# Shaping a nanobody against cobalt-precorrin 5A hydrolase

The target is cobalt-precorrin 5A hydrolase from Azospirillaceae, possibly a single domain of it. Its site combines both ends of the chain with nearby loops, helices and strands.

Target sequence: MVGRPLIAGIGCRRGTSLAALSSALNDALANADRTRVDLTALASWTGKGDEPGLLALAEGWGLPLHLLDSDALTAQPVSQPSAAVTTLTGLPSVAEAAARATAGPNARPLLPRHVVGGVVVALVEGT

Starting nanobody: EVQLVESGGGLVQTGDSLRLSCAASGSIPKIDQMAWFRQAPGKQRELVARVDLSGPTQYADFAKVRFTISRDTAKQTVYLQMSSLRPEDTAVYYCAVQGRIFRYWGQGTQVTVSS

Backbone model:
């Protein structure tokens, strides 16, 4: 049996701890009425490829981490674009865009933007 | 349609060993991970052990000493050797196989450990 893939897109500042990332992700899952077992992948921007907290999250939770470049992120139709985030980073809503790019063209947002402790999480289902 | 089929469960006594196996009924593209999870009554499903195709094996704390996961990727088969079983290991055990973003689940096999 194939379960629907559930992708968590992560946006965070540099140096964000594993604890903060874990807390935000657990809270997002609960808000979407999902559990850790439902989650099948993590996604973020290539600029976060060396963040120790994010790498530790992926390893500890046993999830592949997909890193999307700026072109892939800007191509995504996001539900809640942030003009302030786009102006500062040049990238629209990193969390949702990364999750959608990873999940594929028919992705369905369960939780397009959830913010806890400066960590942005988006939960997106693929098909 | 691909289905994962677990086998090897059953009723055993404290201290016994069991070997679970799980095989795919069809071809699963781009396998990256194989894993075992378990779900005891009234509890959430939890990881028991995971093995990446080319990476390290991970075990839950309760499994580190007593359980061993192994795989035969060519046959799309994953195994769980369980030793020194305890009543708290009673649960339905599920195999899982994952590619890039998709995870396939088995239907589960019951393991019951009596005192």
């Amino acid at each position: 049996m194939v379960g629907r893939p559930l992708i968590a897109g992560i946006g965070c500042r540099r140096g964000t701890s594993l604890a903060a990332l874990s807390s935000a992700l657990n809270d997002a899952l609960a808000n979407a009425d999902r559990t850790r077992v439902d989650l099948t992948a993590l996604a973020s921007w290539t600029g976060k490829g060396d963040e120790p907290g994010l790498l530790a999250l992926a390893e500890g939770w046993g999830l592949p981490l997909h890193l999307l470049d700026s072109d892939a992120l800007t191509a995504q139709p996001v539900s809640q674009p942030s003009a302030a985030v786009t102006t500062l980073t040049g990238l629209p809503s990193v969390a949702e865009a990364a999750a959608r790019a990873t999940a594929g063209p028919n992705a369905r947002p369960l939780l397009p933007r959830h913010v806890v402790g400066g960590v942005v999480v988006a939960l997106v289902e693929g098909t | 349609e691909v289905q994962l089929v677990e086998s090897g469960g059953g009723l055993v006594q404290t201290g016994d060993s069991l070997r679970l196996s799980c095989a795919a009924s069809g071809s699963i593209p781009k396998i990256d991970q194989m894993a075992w999870f378990r779900q005891a009554p009234g509890k959430q499903r939890e990881l028991v052990a995971r093995v990446d195709l080319s990476g390290p094996t991970q075990y839950a704390d309760f499994a580190k000493v007593r359980f061993t996961i192994s795989r035969d990727t060519a046959k799309q088969t994953v195994y769980l050797q369980m030793s020194s079983l305890r009543p708290e290991d009673t649960a339905v055990y599920y195999c899982a196989v994952q590619g890039r973003i998709f995870r396939y689940w088995g239907q589960g096999t019951q393991v019951t450990v009596s005192s």

All structures and binding outcomes here are computed, and none comes from an experiment. Numbering is sequential along each chain, with no antibody scheme applied. Target residues are always identified as such, and all others are the nanobody's.

The starting design meets the target through its three binding loops (CDR1, CDR2 and CDR3) and a few framework residues. Each mutant is built on the current lead, the best design so far.

## 1. Positions 50, 98, 100 and 104

Would a mutant with Arg50→Ser, Gln98→Tyr, Arg100→Thr and Tyr104→Asn lose grip on the target?

Yes, its predicted grip loosens, and the starting design stays. Before the edits, Arg50 in CDR2 and Gln98 and Arg100 in CDR3 hydrogen-bond to the target backbone at Glu59, Thr40 and Thr102 respectively, while Tyr104 rests against target Val2. The mutant cannot be placed reliably, so losing those bonds is only a plausible cause.

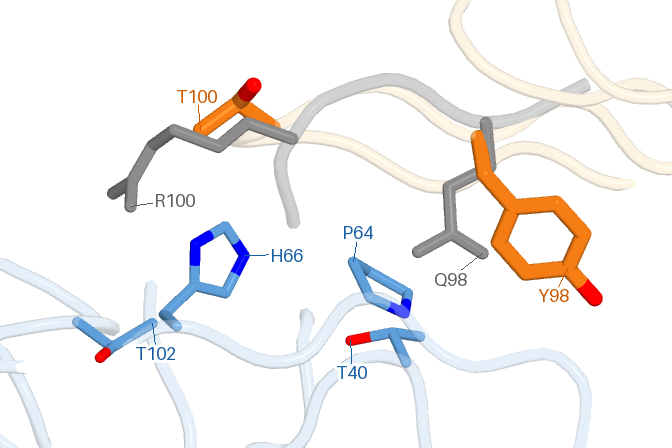
Arg100→Thr and Gln98→Tyr near target Thr40, Pro64, His66 and Thr102, with old side chains gray, new ones orange and target residues blue. These views use one predicted model apiece and draw its polar contacts as dashes; the text follows the consensus of the predictions, so the two can differ.

## 2. Position 58

Is Gln58→Leu deleterious to binding?

No, it is predicted to be advantageous, and this mutant becomes the current lead. In CDR2, glutamine only grazes target Glu59 and Gly60, whereas leucine settles against Glu59, perhaps suiting the nonpolar stem of that side chain. Arg50 also gains a hydrogen bond to the backbone of target Gly62.

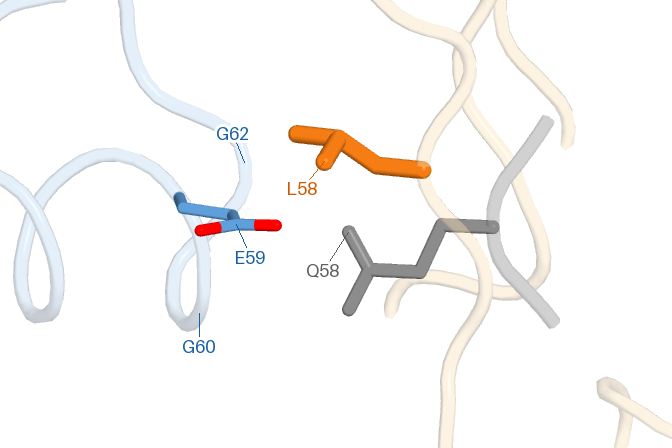
Gln58→Leu beside target Glu59, Gly60 and Gly62.

## 3. Positions 29, 31, 50 and 102

Do Pro29→Gly, Ile31→Leu, Arg50→Gln and Phe102→Tyr make a stronger or weaker binder than the current lead?

Stronger, by prediction, and all four edits are carried forward. Phe102 in CDR3 lies against target Pro5 and Thr127. Tyrosine, which adds a hydroxyl to the ring, stays on target Pro5, touches target Val2 and hydrogen-bonds to the backbone of target Thr127.

Gln50 stays against target Gly62 without arginine's hydrogen bond, and Pro56 takes over from Leu58 against target Glu59. Neither CDR1 position, 29 or 31, has a lasting contact before or after. Tyrosine's new bond may help, but its share cannot be separated from the rest.

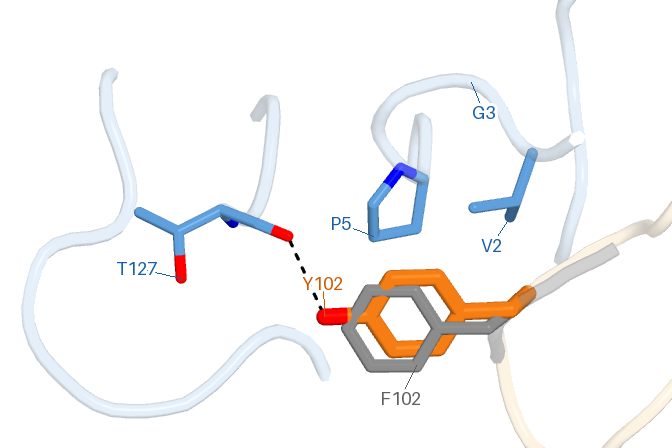
Phe102→Tyr with target Val2, Gly3, Pro5 and Thr127.

## 4. Positions 58, 99, 101 and 104

If Leu58→Ile, Gly99→Ala, Ile101→Phe and Tyr104→Glu were made, would the nanobody lose grip?

Yes, its modelled grip loosens sharply, and the edits are dropped. Ile101 nestles among target Pro5, Ile7 and Ala103, where a phenyl ring may be too bulky. Glutamate would also replace the ring lying on target Val2 with a charge. Both ideas remain inferences, since no dependable bound structure emerges.

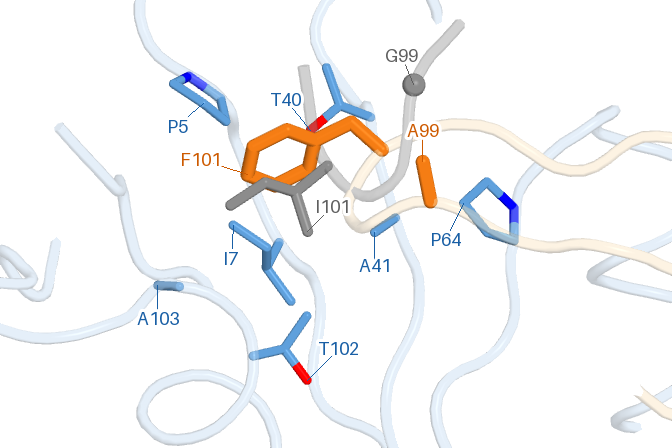
Ile101→Phe and Gly99→Ala among target Pro5, Ile7, Thr40, Pro64 and Ala103.

## 5. Position 100

Is Arg100→Gln deleterious to binding?

Yes, it is predicted to be severely deleterious, so arginine stays. Arg100 lies against target His66, bonds to it through its own backbone, and hydrogen-bonds to the backbone of target Thr102. The mutant's placement is uncertain, but the shorter, neutral glutamine probably lacks the reach or charge this spot favors.

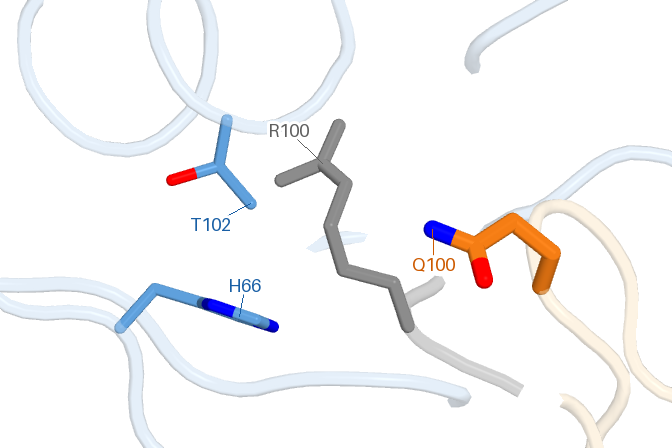
Arg100→Gln beside target His66 and Thr102.

## 6. Positions 58, 100, 103 and 104

Is a mutant with Leu58→Asp, Arg100→Asn, Arg103→Gln and Tyr104→Trp a stronger or weaker binder?

Far weaker in the prediction, and it is set aside. It gives up both CDR3 arginines, including Arg103, which hydrogen-bonds to the target backbone at Val37 and Leu39. No trustworthy complex shows what the replacements do, though mutant 5 suggests that losing Arg100 could be enough.

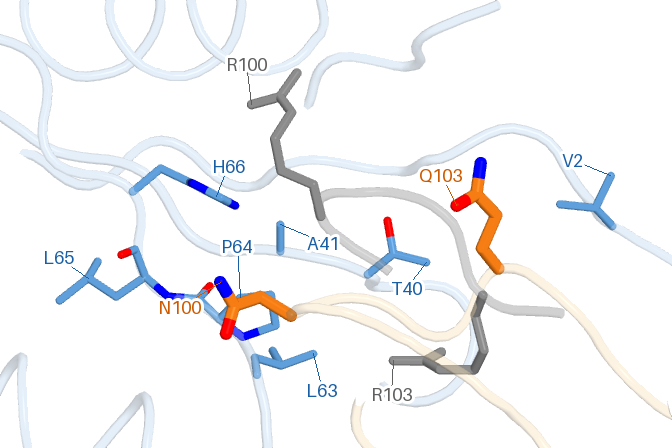
Arg100→Asn and Arg103→Gln near target Val2, Thr40, Pro64 and His66.

## 7. Position 50

Would the Gln50→Phe mutant lose grip on the target?

Yes, its grip is expected to loosen, and glutamine is kept. Both side chains sit against target Gly62, so the contacts do not explain the difference. One possibility is that the backbone exposed at this glycine prefers a neighbor able to hydrogen-bond.

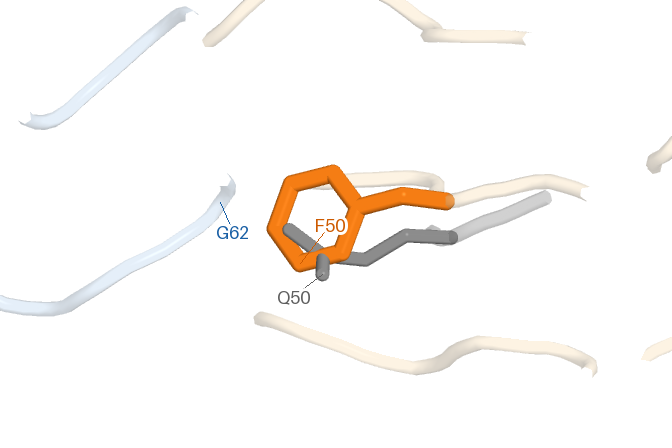
Gln50→Phe next to target Gly62.

## 8. Positions 50, 56, 58 and 99

Are Gln50→Gly, Pro56→Leu, Leu58→Tyr and Gly99→Ala together deleterious?

Yes, they reduce predicted binding, and the current lead stands. Tyr58 presses on target Glu59 and Gly62, which leucine only brushes. However, Gly50 loses target Gly62, Leu56 scarcely reaches target Glu59, and Ala99 gives up a faint touch on target Pro64. Arg100 also leaves target His66. The added aromatic contact apparently cannot offset the other changes.

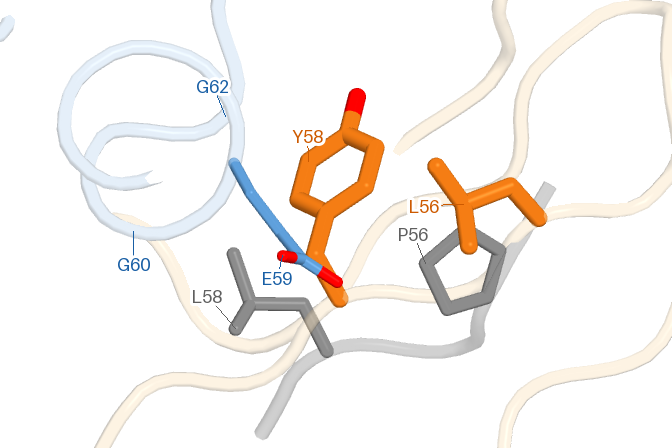
Leu58→Tyr and Pro56→Leu by target Glu59, Gly60 and Gly62.

## 9. Positions 58, 102, 103 and 104

Do Leu58→Pro, Tyr102→His, Arg103→Tyr and Tyr104→Phe give a stronger or weaker binder?

Much weaker, as computed, and none is kept. In the current lead, the two tyrosines cover target Val2 and Pro5 between them, while Arg103 bonds to the target backbone. Changing three adjacent CDR3 residues may undo that arrangement, but the new contacts cannot be established.

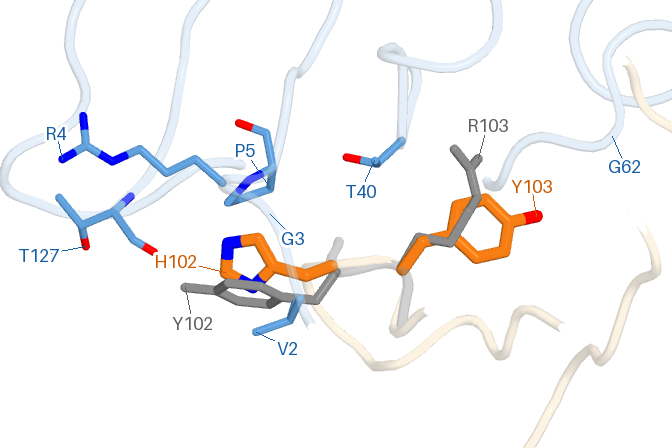
Arg103→Tyr and Tyr102→His with target Val2, Pro5, Thr40 and Thr127.

## 10. Positions 31, 50, 56 and 100

Would Leu31→Phe, Gln50→Arg, Pro56→Val and Arg100→Ser cost the nanobody grip?

Yes, its predicted grip loosens greatly, and the mutant is discarded. No convincing complex is found. Serine is probably too short to replace Arg100's bond to target Thr102, making it the main suspect. The CDR2 edits, facing target Gly62 and Glu59, or the CDR1 edit could also contribute.

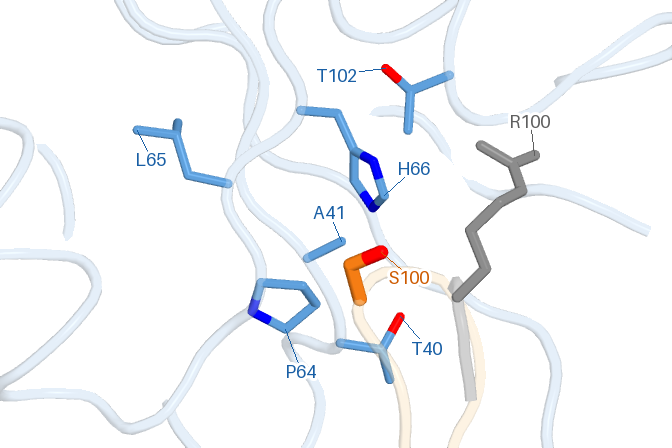
Arg100→Ser near target Thr40, Pro64, His66 and Thr102.

## 11. Position 103

Is Arg103→Leu deleterious to binding?

Yes, highly deleterious in the model, so Arg103 remains. Besides bonding to the backbone of target Val37 and Leu39, arginine leans on target Thr40. Leucine offers nonpolar surface but no side-chain hydrogen-bond donor, which may be why the mutant finds no well-defined fit.

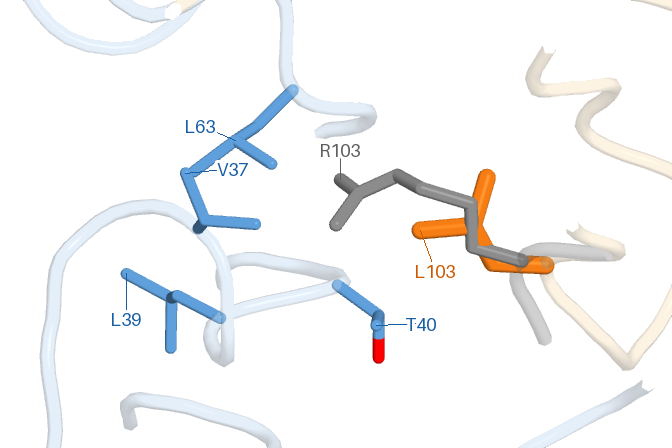
Arg103→Leu among target Val37, Leu39, Thr40 and Leu63.

## 12. Position 103 again

Is the Arg103→Tyr mutant a stronger or weaker binder than the current lead?

It is predicted to be far weaker and is not kept. Its placement is again unresolved. Tyrosine can donate a hydrogen bond, but a hydroxyl on a rigid ring seems a poor substitute for arginine's flexible, charged tip at target Val37 and Leu39.

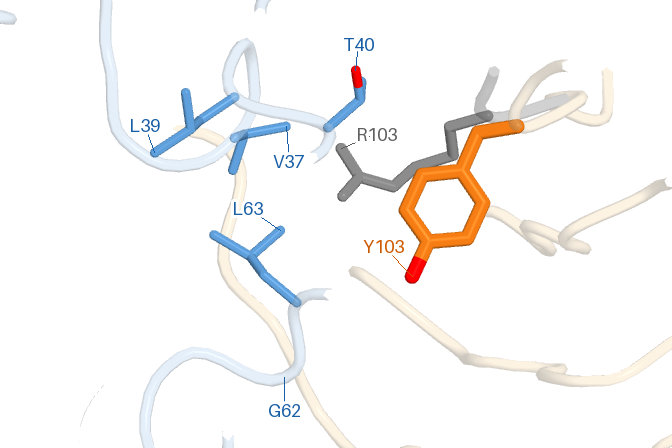
Arg103→Tyr beside target Val37, Leu39 and Thr40.

## 13. Positions 58, 100, 101 and 102

With Leu58→Phe, Arg100→Pro, Ile101→Leu and Tyr102→Leu, would the nanobody lose grip?

Yes, its computed grip slackens drastically, leaving the current lead in place. Proline removes both Arg100's side chain and its backbone NH, while the leucines reshape the surface that meets target Pro5 and Ile7. Any of these could hurt, and there is no reliable structure to decide among them.

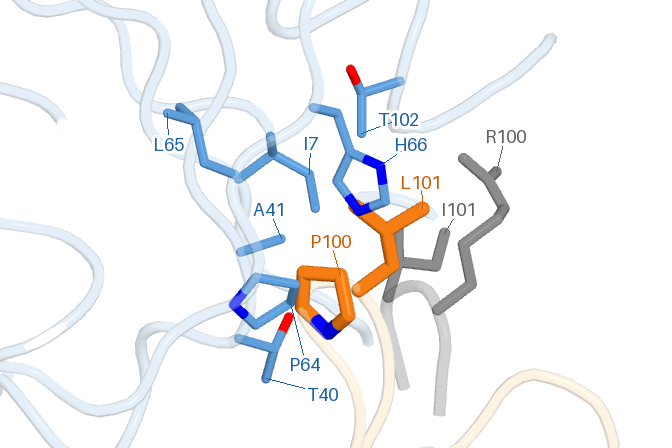
Ile101→Leu and Arg100→Pro with target Ile7, Thr40, His66 and Thr102.

## 14. Position 56

Is Pro56→Leu deleterious to binding?

No, it is predicted to be roughly neutral, and proline stays. Proline rests on target Glu59, whereas leucine makes no consistent contact. This suggests that the CDR2 contact at position 56 contributes little, and that the same edit alone does not account for mutant 8.

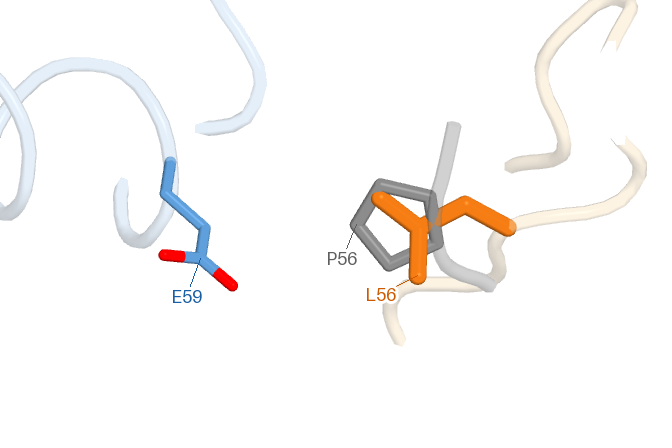
Pro56→Leu near target Glu59.

## 15. Position 99

Is the Gly99→Lys mutant a stronger or weaker binder?

Stronger in the model, and it becomes the current lead. Glycine skims target Pro64 and lysine has no persistent partner, so direct contact does not explain the gain.

Nearby, Ile101 picks up target Thr102, and Arg103 forms a backbone-to-backbone hydrogen bond with target Gly3. Meanwhile Gln98 leaves target Pro64 and Arg100 leaves target His66. Lysine may act by shifting how CDR3 sits. Alanine at this position appears only alongside other edits, so whether simply replacing glycine helps is unknown.

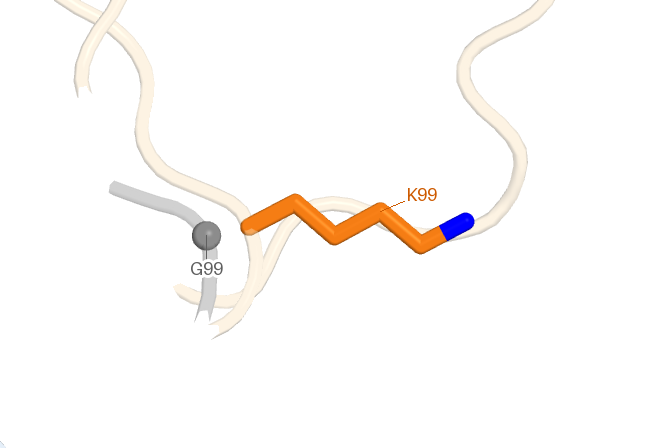
Gly99→Lys in close-up, with no target residue near enough to be drawn.

## 16. Positions 28, 50, 56 and 100

Would a mutant carrying Ile28→Ser, Gln50→Arg, Pro56→Thr and Arg100→Thr lose grip?

Yes, its expected grip is far looser, and the edits are rejected. Thr100 loses arginine's bond to target Thr102 and merely grazes target Pro64, probably the main cost given mutant 5. Arg50 still touches target Gly62 but moves glutamine's backbone bond from there to target Glu59, which Thr56 no longer holds. Position 28 in CDR1 has no stable contact either way, and framework Arg45 gains one with target Val37.

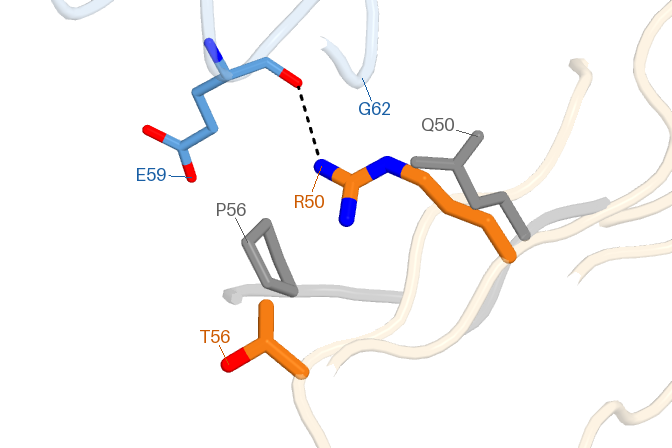
Gln50→Arg and Pro56→Thr beside target Glu59 and Gly62.

## Which design comes out best?

Mutant 15 does, with far better predicted binding than the start. It carries Pro29→Gly, Ile31→Leu, Arg50→Gln, Gln58→Leu, Gly99→Lys and Phe102→Tyr, and its interface is modelled with confidence.

Final sequence: EVQLVESGGGLVQTGDSLRLSCAASGSIGKLDQMAWFRQAPGKQRELVAQVDLSGPTLYADFAKVRFTISRDTAKQTVYLQMSSLRPEDTAVYYCAVQKRIYRYWGQGTQVTVSS

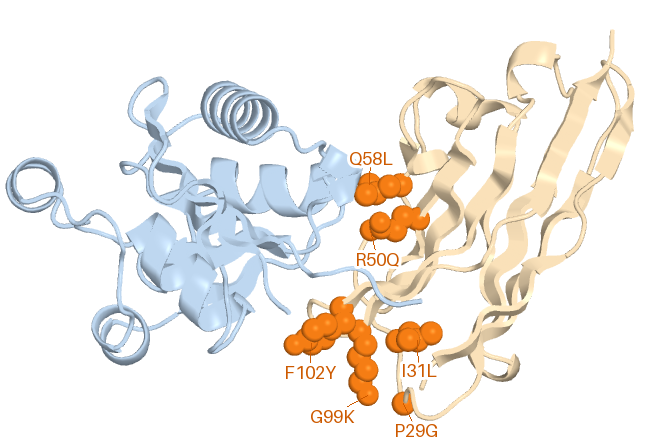
The whole final complex, with the target pale blue, the nanobody pale orange and side chains that differ from the start as orange spheres.

## What does this target want from a binder?

The predictions favor a CDR3 that combines hydrogen bonds to the target backbone with nonpolar packing. The clearest preferences are arginine at 100, reaching target Thr102, and arginine at 103, reaching target Val37 and Leu39. Alongside them, branched Ile101 fills the patch around target Pro5, Ile7 and Ala103, and aromatic Tyr102 and Tyr104 cover target Pro5 and Val2. These three are only edited in groups, so their requirements are less certain.

Gln33 and Gln98 add bonds to the target backbone, and framework Phe37 and Trp105 lie against target Val37. At the margins, the predictions favor glutamine over phenylalanine at 50, leucine over glutamine at 58 and lysine over glycine at 99, while 56 accepts proline or leucine. Above all, they argue against trading either CDR3 arginine for a shorter or uncharged side chain, since every mutant that does so is predicted to bind less well.